The target is an electron transfer flavoprotein alpha subunit C-terminal domain-containing protein from Chloroflexota, possibly a single domain of it.

Target sequence: MEEHVQEDIGALELAQAQVVIGVGMGIGGADSLPQIQEMAQSINASLATTRNVIHEGWLPVQLQVGISGRSITPKVYLAVGIRGAFNHTVGIQKVGVILAINQNRRHAIFKAADFGIVGDWHTFLPPLIEALKPVLAESI

Starting nanobody (both chains are numbered sequentially): EVQLVESGGGLVQAGGSLRLFCAASGFNFRAYAMAWLRQAPGKRREWVALIYPVGIAEYADSVKDRFTISRDNAKNTVSLQMNSLKPEDTAIYFCARQRRKGYDLWGQGTQVTVSS

Modelled complex:
């Protein structure tokens, strides 16, 4: 019987993920997470999150990225409602492409992102996910 | 009215199975992680299982691989499938809503009794 594997399965999936959707407090509430999870599944993306989301109890600690969490190296990191503080962005320094959706144009995530959308994720995330499908199917 | 109502408890022989249900009403169920806790006679209440809004589950070591927590966000219910029951599982089982690092809403509990 494998004594350590079950607790590490979620951690291994995130560590090996090619596409990651990171969610922060800016998504507006934990009730948005099932919808975001469905969109993530549609492109084979894993979820990741920030310390504050973990502190609020919205997602399990294994999904935390940053100085108090893990570092990840996906080809694509899509940051949704993430402020982009150093404690988080230290965990995504070796990501291929960082995309960001955030309502506040002054958030530091836009300094880290290769491409950014200033706006409401309810408006921009669904069409972005649909636009990504053919590109990611070709590369994944 | 904001409430949690448990059901499904009862008497079962060791090695048997039982499924508990928790019906939530009066709040935005999808926004919360939900938990089962239990309290045996003369003991402190202990955590059993937790399920996050996205369906990811966590379990206490004592019930891991025997119990399965699940949720139905359309019906606002949480359930706990309990297999391979032991007399040590005898307790009042409570459904609870997690808020931050604690629980701010509790059901009245449902009794589970496992006879040897």
């Amino acid at each position: 019987m494998e004594e350590h594997v079950q607790e590490d399965i979620g951690a291994l999936e995130l560590a090996q993920a090619q596409v990651v959707i990171g969610v922060g407090m800016g998504i507006g509430g934990a009730d948005s997470l099932p919808q975001i999870q469905e969109m993530a599944q549609s492109i084979n993306a894993s979820l990741a999150t920030t310390r504050n989301v973990i502190h609020e109890g919205w997602l399990p600690v294994q999904l935390q990225v940053g100085i108090s969490g893990r570092s990840i190296t996906p080809k694509v990191y899509l940051a949704v409602g993430i402020r982009g503080a150093f404690n988080h962005t230290v965990g995504i320094q070796k990501v291929g492409v960082i995309l960001a959706i955030n309502q506040n144009r002054r958030h530091a995530i836009f300094k880290a992102a290769d491409f950014g959308i200033v706006g409401d994720w309810h408006t921009f995330l669904p069409p972005l996910i649909e636009a990504l499908k053919p590109v990611l199917a070709e590369s994944i | 009215e904001v409430q949690l109502v448990e059901s499904g408890g009862g008497l079962v022989q060791a090695g048997g199975s039982l499924r508990l249900f928790c019906a939530a009403s009066g709040f935005n169920f999808r926004a919360y992680a939900m938990a089962w806790l239990r309290q045996a006679p003369g003991k402190r209440r202990e955590w059993v299982a937790l399920i996050y809004p996205v369906g990811i589950a966590e379990y206490a070591d004592s019930v891991k691989d025997r119990f399965t927590i699940s949720r139905d966000n359309a019906k606002n219910t949480v359930s706990l499938q309990m297999n391979s029951l032991k007399p040590e599982d005898t307790a009042i089982y409570f459904c609870a809503r997690q808020r931050r690092k604690g629980y701010d809403l509790w059901g009245q509990g449902t009794q589970v009794t496992v006879s040897s």

All structures and effects on binding described here were predicted by a computer model, and none was measured.

## Candidate 1: V54N/E58V

The CDR2 mutations V54N/E58V were predicted to destabilize the complex severely. Binder V54 had packed against target L33, Q37 and L59, while binder E58 only grazed target P60 and Q62. The mutant could not be placed with confidence. A polar asparagine is probably a poor partner for two leucines, although its effect could not be separated from that of E58V.

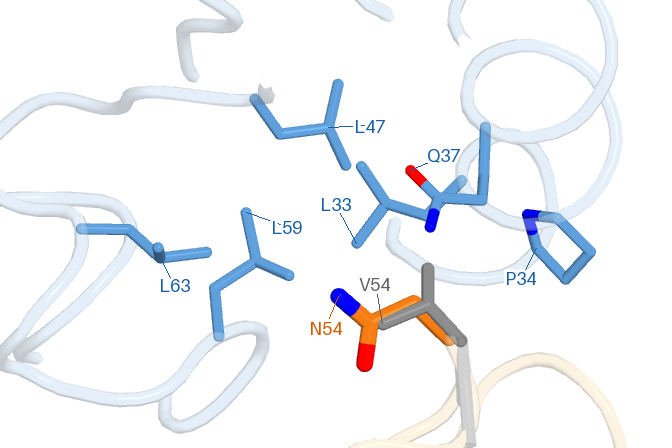
V54N overlaid on the earlier pose near target L33, Q37 and L59, with the old side chain gray, the new one orange and target residues blue. These views use one predicted model apiece and draw its polar contacts as dashes; some don't hold up in repeat predictions, and the text doesn't count them.

## Candidate 2: Y52L/P53R

With Y52L/P53R in CDR2, the nanobody was a much poorer predicted binder. Its Y52 had rested on the target loop formed by W58, L59 and P60, and its P53 had lightly brushed target A30, P34 and W58. No reliable pose emerged. Leucine lacks tyrosine's broad ring, and arginine brings bulk and charge to a mostly nonpolar spot, so either could have been responsible.

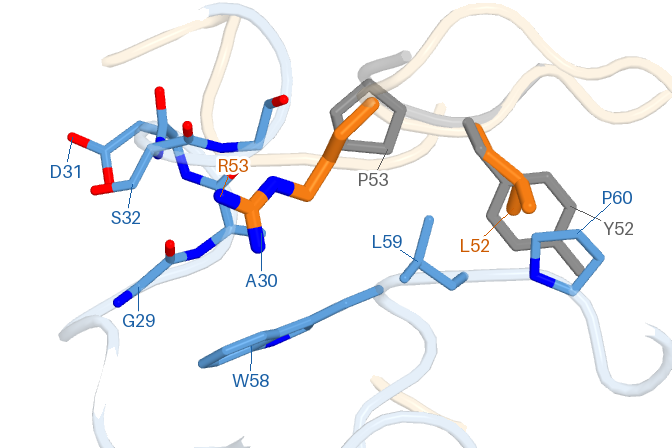
Y52L/P53R overlaid on the earlier pose, near target A30, W58, L59 and P60.

## Candidate 3: R30Q

R30Q, in CDR1, left predicted binding essentially unchanged. The arginine had packed against target D31. Glutamine kept that contact, added a hydrogen bond to the D31 backbone and reached target P34. The extra contacts brought no net gain, and the starting nanobody remained the working design.

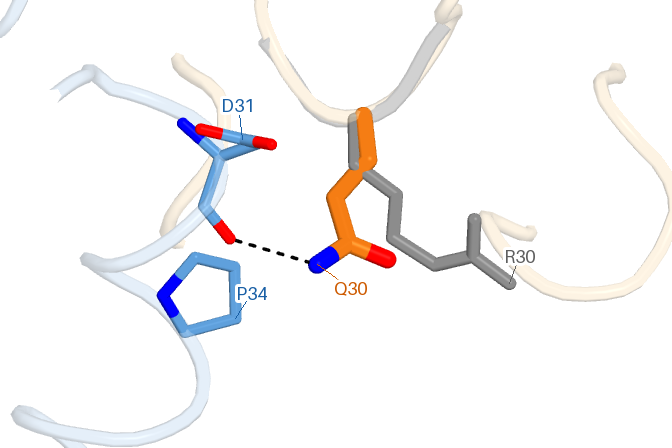
R30Q with target D31 and P34.

## Candidate 4: Y52G

The CDR2 mutation Y52G was predicted to weaken binding sharply. Glycine removed the entire side chain that had covered target W58, L59 and P60, and the model no longer settled on a pose. As a single mutation, this showed that the prediction depended on Y52. Its ring presumably supplied a broad packing surface, though glycine may also have loosened the binder's backbone.

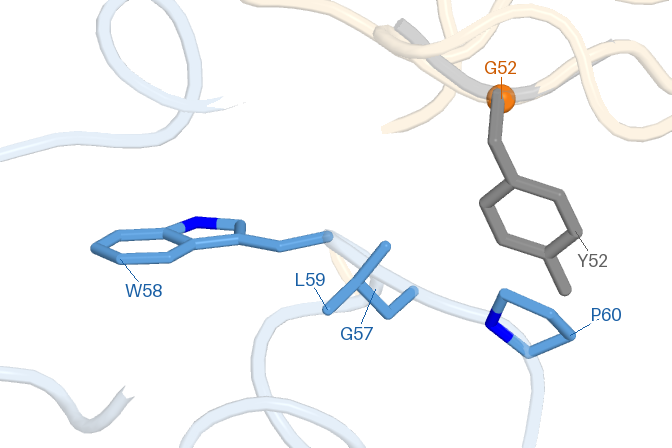
Y52G overlaid on the earlier pose, beside target G57, W58, L59 and P60.

## Candidate 5: I56M/E58L

Combining I56M/E58L in CDR2 gave a far poorer predicted binder. Binder I56 had leaned on target P60, with binder E58 at the fringe of P60 and Q62, and the mutant's placement was uncertain. Flexible methionine may have fitted the proline less well than branched isoleucine. However, both candidates that made position 58 hydrophobic fared badly, so the loss of glutamate was also a possible cause.

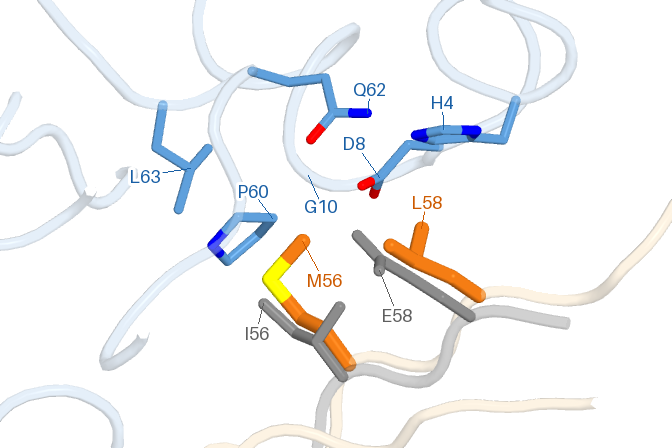
I56M/E58L near target P60, Q62 and L63.

## Candidate 6: N28Y/R100H

N28Y/R100H, spanning CDR1 and CDR3, was predicted to destabilize the complex greatly. Binder N28 had hydrogen-bonded to target D31, and binder R100 had packed against target E56 and formed a salt bridge with it. The mutant had no dependable pose. Tyrosine is much larger than asparagine, while histidine is shorter than arginine and mostly uncharged, so both polar attachments may have been disrupted.

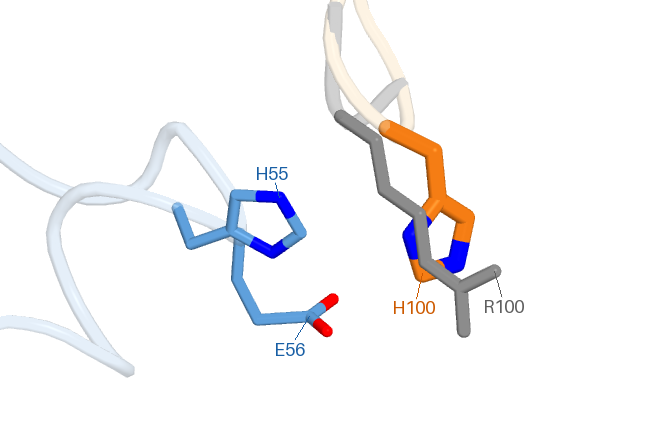
R100H overlaid on the earlier pose, next to target H55 and E56.

## Candidate 7: Y52R/R100K

Y52R/R100K, in CDR2 and CDR3, weakened predicted binding by a wide margin. The mutations replaced the ring lying on target W58, L59 and P60 and the arginine paired with target E56, and no convincing pose remained. A charged side chain at 52 probably suited the nonpolar loop poorly. Lysine preserved the charge at 100, but lacks arginine's forked tip for hydrogen bonding to a carboxylate.

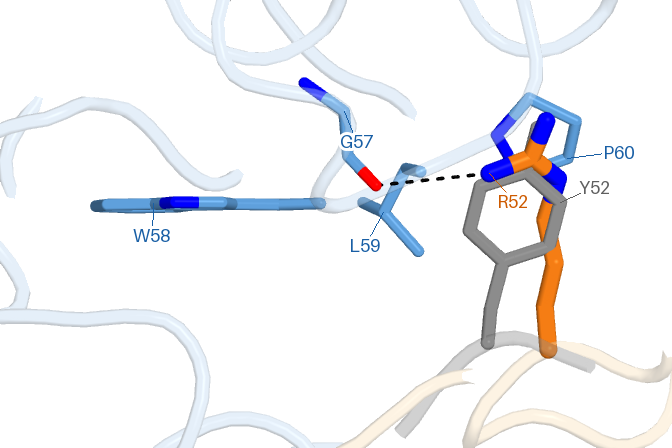
Y52R beside target G57, W58, L59 and P60.

## Candidate 8: A31G

A31G, in CDR1, was predicted to stabilize the complex. The alanine had packed against target D31, whereas glycine only skimmed target A30 and D31. Less contact was therefore not a penalty here. Removing the methyl group may have relieved crowding against the target helix or let CDR1 adopt a more comfortable shape. A31G was carried into the working design.

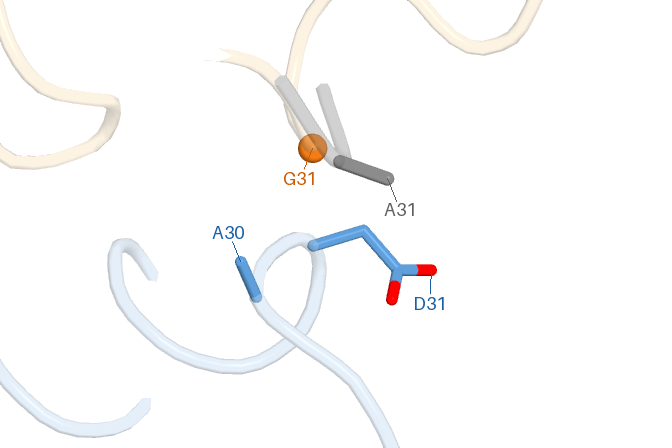
A31G with target A30 and D31.

## Candidate 9: K101Y

The CDR3 mutation K101Y produced a poorer predicted binder than the new working design. Neither lysine nor tyrosine made steady contact with the target, but the pose shifted and neighboring binder R100 lost its packing against target E56. The effect was probably indirect, perhaps through the shape of CDR3. K101 was kept.

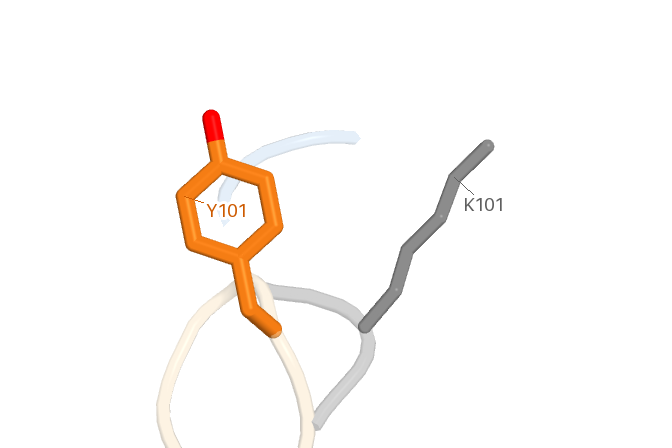
K101Y, with no target residue close enough to be drawn.

## Candidate 10: Y52L/R100K

Pairing Y52L/R100K in CDR2 and CDR3 was predicted to weaken binding drastically. Binder Y52 and R100 had held the target's W58 to P60 loop and E56, respectively, and without them the binding arrangement could not be resolved. Glycine, arginine and leucine at 52 had now all appeared in much poorer predicted binders, consistent with a need for the ring. R100K had only been tried alongside a loss of Y52, so its own cost was unknown.

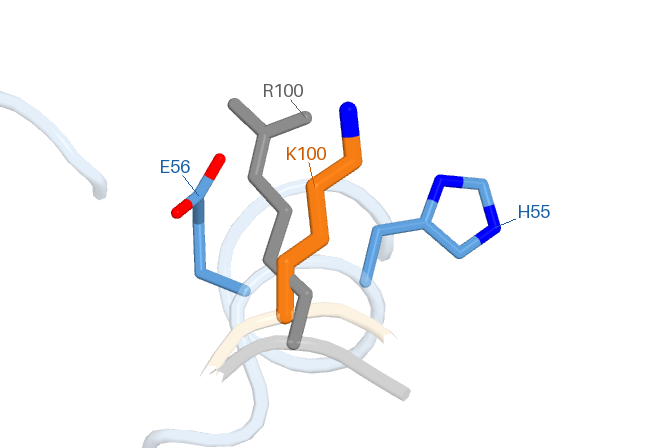
R100K overlaid on the earlier pose, next to target H55 and E56.

## Candidate 11: G31V/G55L

G31V/G55L, in CDR1 and CDR2, made the nanobody a far poorer predicted binder. Binder G31 had sat just within reach of target A30 and D31, while binder G55 had no stable contact. The model gave no trustworthy pose. Valine may have been too bulky where glycine had already outperformed alanine. G55 could also have mattered without touching the target, since glycine permits tight turns that leucine disfavors.

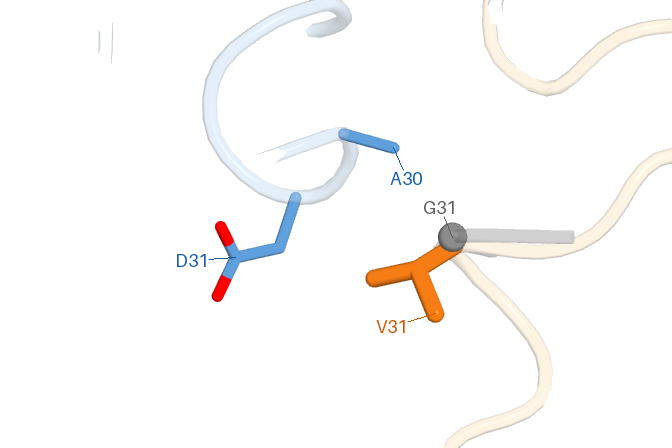
G31V with target A30 and D31.

## Candidate 12: P53V/V54I

The adjacent CDR2 mutations P53V/V54I were predicted to strengthen binding. In the working design, binder P53 had packed against target P34, and valine instead met target A30 and L33. Binder I54 kept the same partners as V54: target L33, Q37 and L59. Elsewhere, binder R30 lost its packing on target D31 and a hydrogen bond to that residue's backbone.

Two branched hydrophobic side chains may have filled the surface around target L33 well enough to outweigh that loss. Neither was tested alone, and both joined the working design.

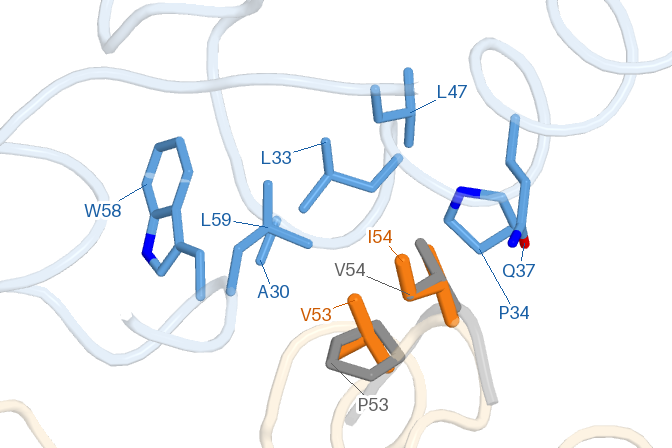
P53V/V54I among target A30, L33, P34, Q37 and L59.

## Candidate 13: V53Y

V53Y, in CDR2, was predicted to destabilize the complex heavily. The valine had fitted against target A30 and L33, but with tyrosine the nanobody's position became uncertain. Proline and valine had both been accommodated here, while tyrosine and, in a double mutant, arginine had not. That pattern suggested room for only a compact side chain.

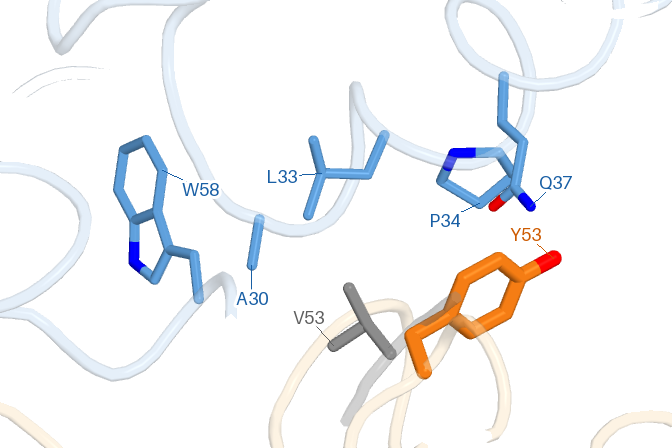
V53Y near target A30, L33, P34 and W58.

## Candidate 14: G31N/I54V

Introducing G31N/I54V into CDR1 and CDR2 yielded a much poorer predicted binder. Asparagine packed against target D31, which glycine had only grazed, and valine retained isoleucine's contacts with target L33, Q37 and L59. Binder K101 gained packing on target H55, but binder N28 lost its hydrogen bond to target D31.

A side chain at 31 may have crowded N28 away from its partner, fitting the earlier preference for glycine. Valine at 54 had been tolerated before, though its smaller size could also have contributed. Neither mutation was kept.

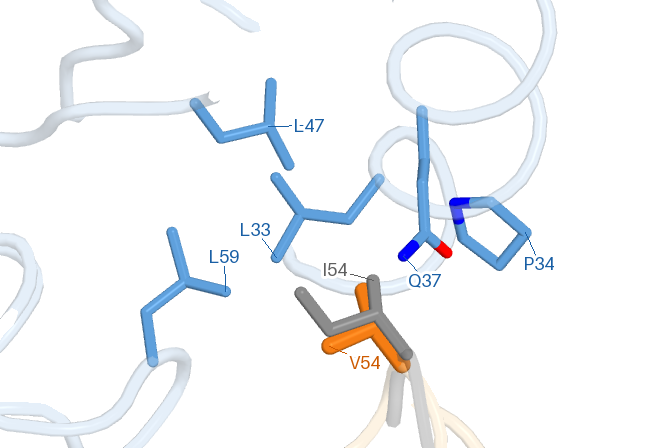
I54V with target L33, Q37 and L59.

## Candidate 15: K101R

K101R, in CDR3, made no appreciable difference to predicted binding. Like lysine, arginine formed no lasting contact with the target. This swap preserved a long, positively charged side chain, which may explain why it was tolerated when tyrosine was not. The working design stayed as it was.

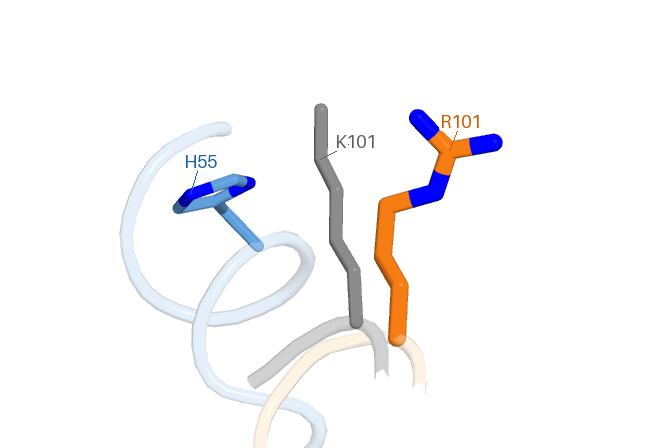
K101R near target H55.

## Candidate 16: A33P/Q98R

A33P/Q98R, in CDR1 and CDR3, was predicted to stabilize the complex. Proline at binder position 33 only brushed target G57, as alanine had. Binder Q98 had hydrogen-bonded to the G57 backbone, whereas arginine made no consistent contact, and the pose shifted. These contacts did not explain the gain. Proline may have stiffened CDR1, or the shift may have improved the overall fit, but neither mutation could be credited separately. Both were adopted.

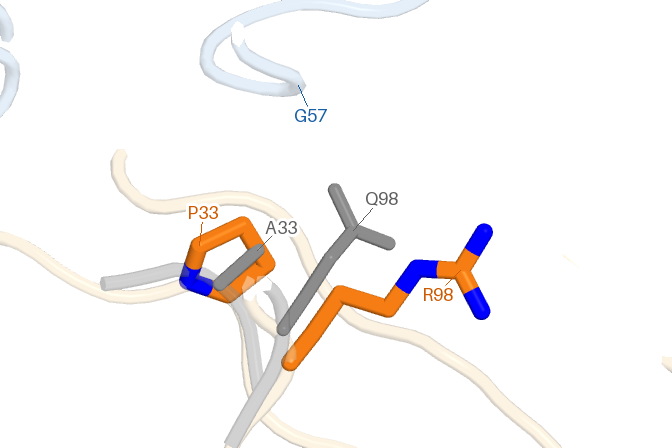
A33P/Q98R near target G57.

## The final design

The best design overall carried A31G/A33P/P53V/V54I/Q98R. It was a far better predicted binder than the starting nanobody, although confidence in its modelled interface was only moderate.

Final sequence: EVQLVESGGGLVQAGGSLRLFCAASGFNFRGYPMAWLRQAPGKRREWVALIYVIGIAEYADSVKDRFTISRDNAKNTVSLQMNSLKPEDTAIYFCARRRRKGYDLWGQGTQVTVSS

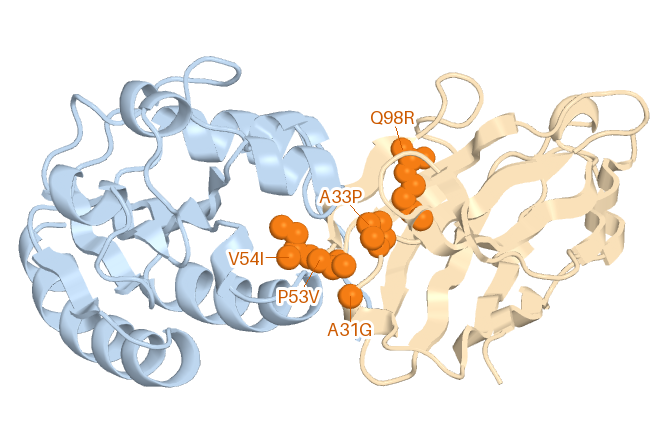
The whole final complex, with the target pale blue, the binder pale orange and side chains that differ from the start shown as orange spheres.

## What this target wants

The predictions favored a largely hydrophobic CDR2 at the heart of the interface. Binder Y52 laid its ring on target W58, L59 and P60, a compact valine at 53 met target L33, and isoleucine at 54 packed against target L33, Q37 and L59. Binder I56 added a contact with target P60. Two polar attachments completed the interface: a hydrogen bond from binder N28 to target D31, and a salt bridge from binder R100 to target E56. N28, I56 and R100 were only changed in double mutants, so the case for keeping them was less direct.

Around these contacts, the predictions favored glycine at binder position 31 and the pair P33 and R98, and accepted either lysine or arginine at 101. They argued most clearly against removing the ring at 52 or placing a bulky residue at 53, and also against tyrosine at 101. Less certain things to avoid were larger side chains at 31 or 55, asparagine at 54 and hydrophobic replacements at 58. Throughout, a snug fit appeared to matter more than added contacts.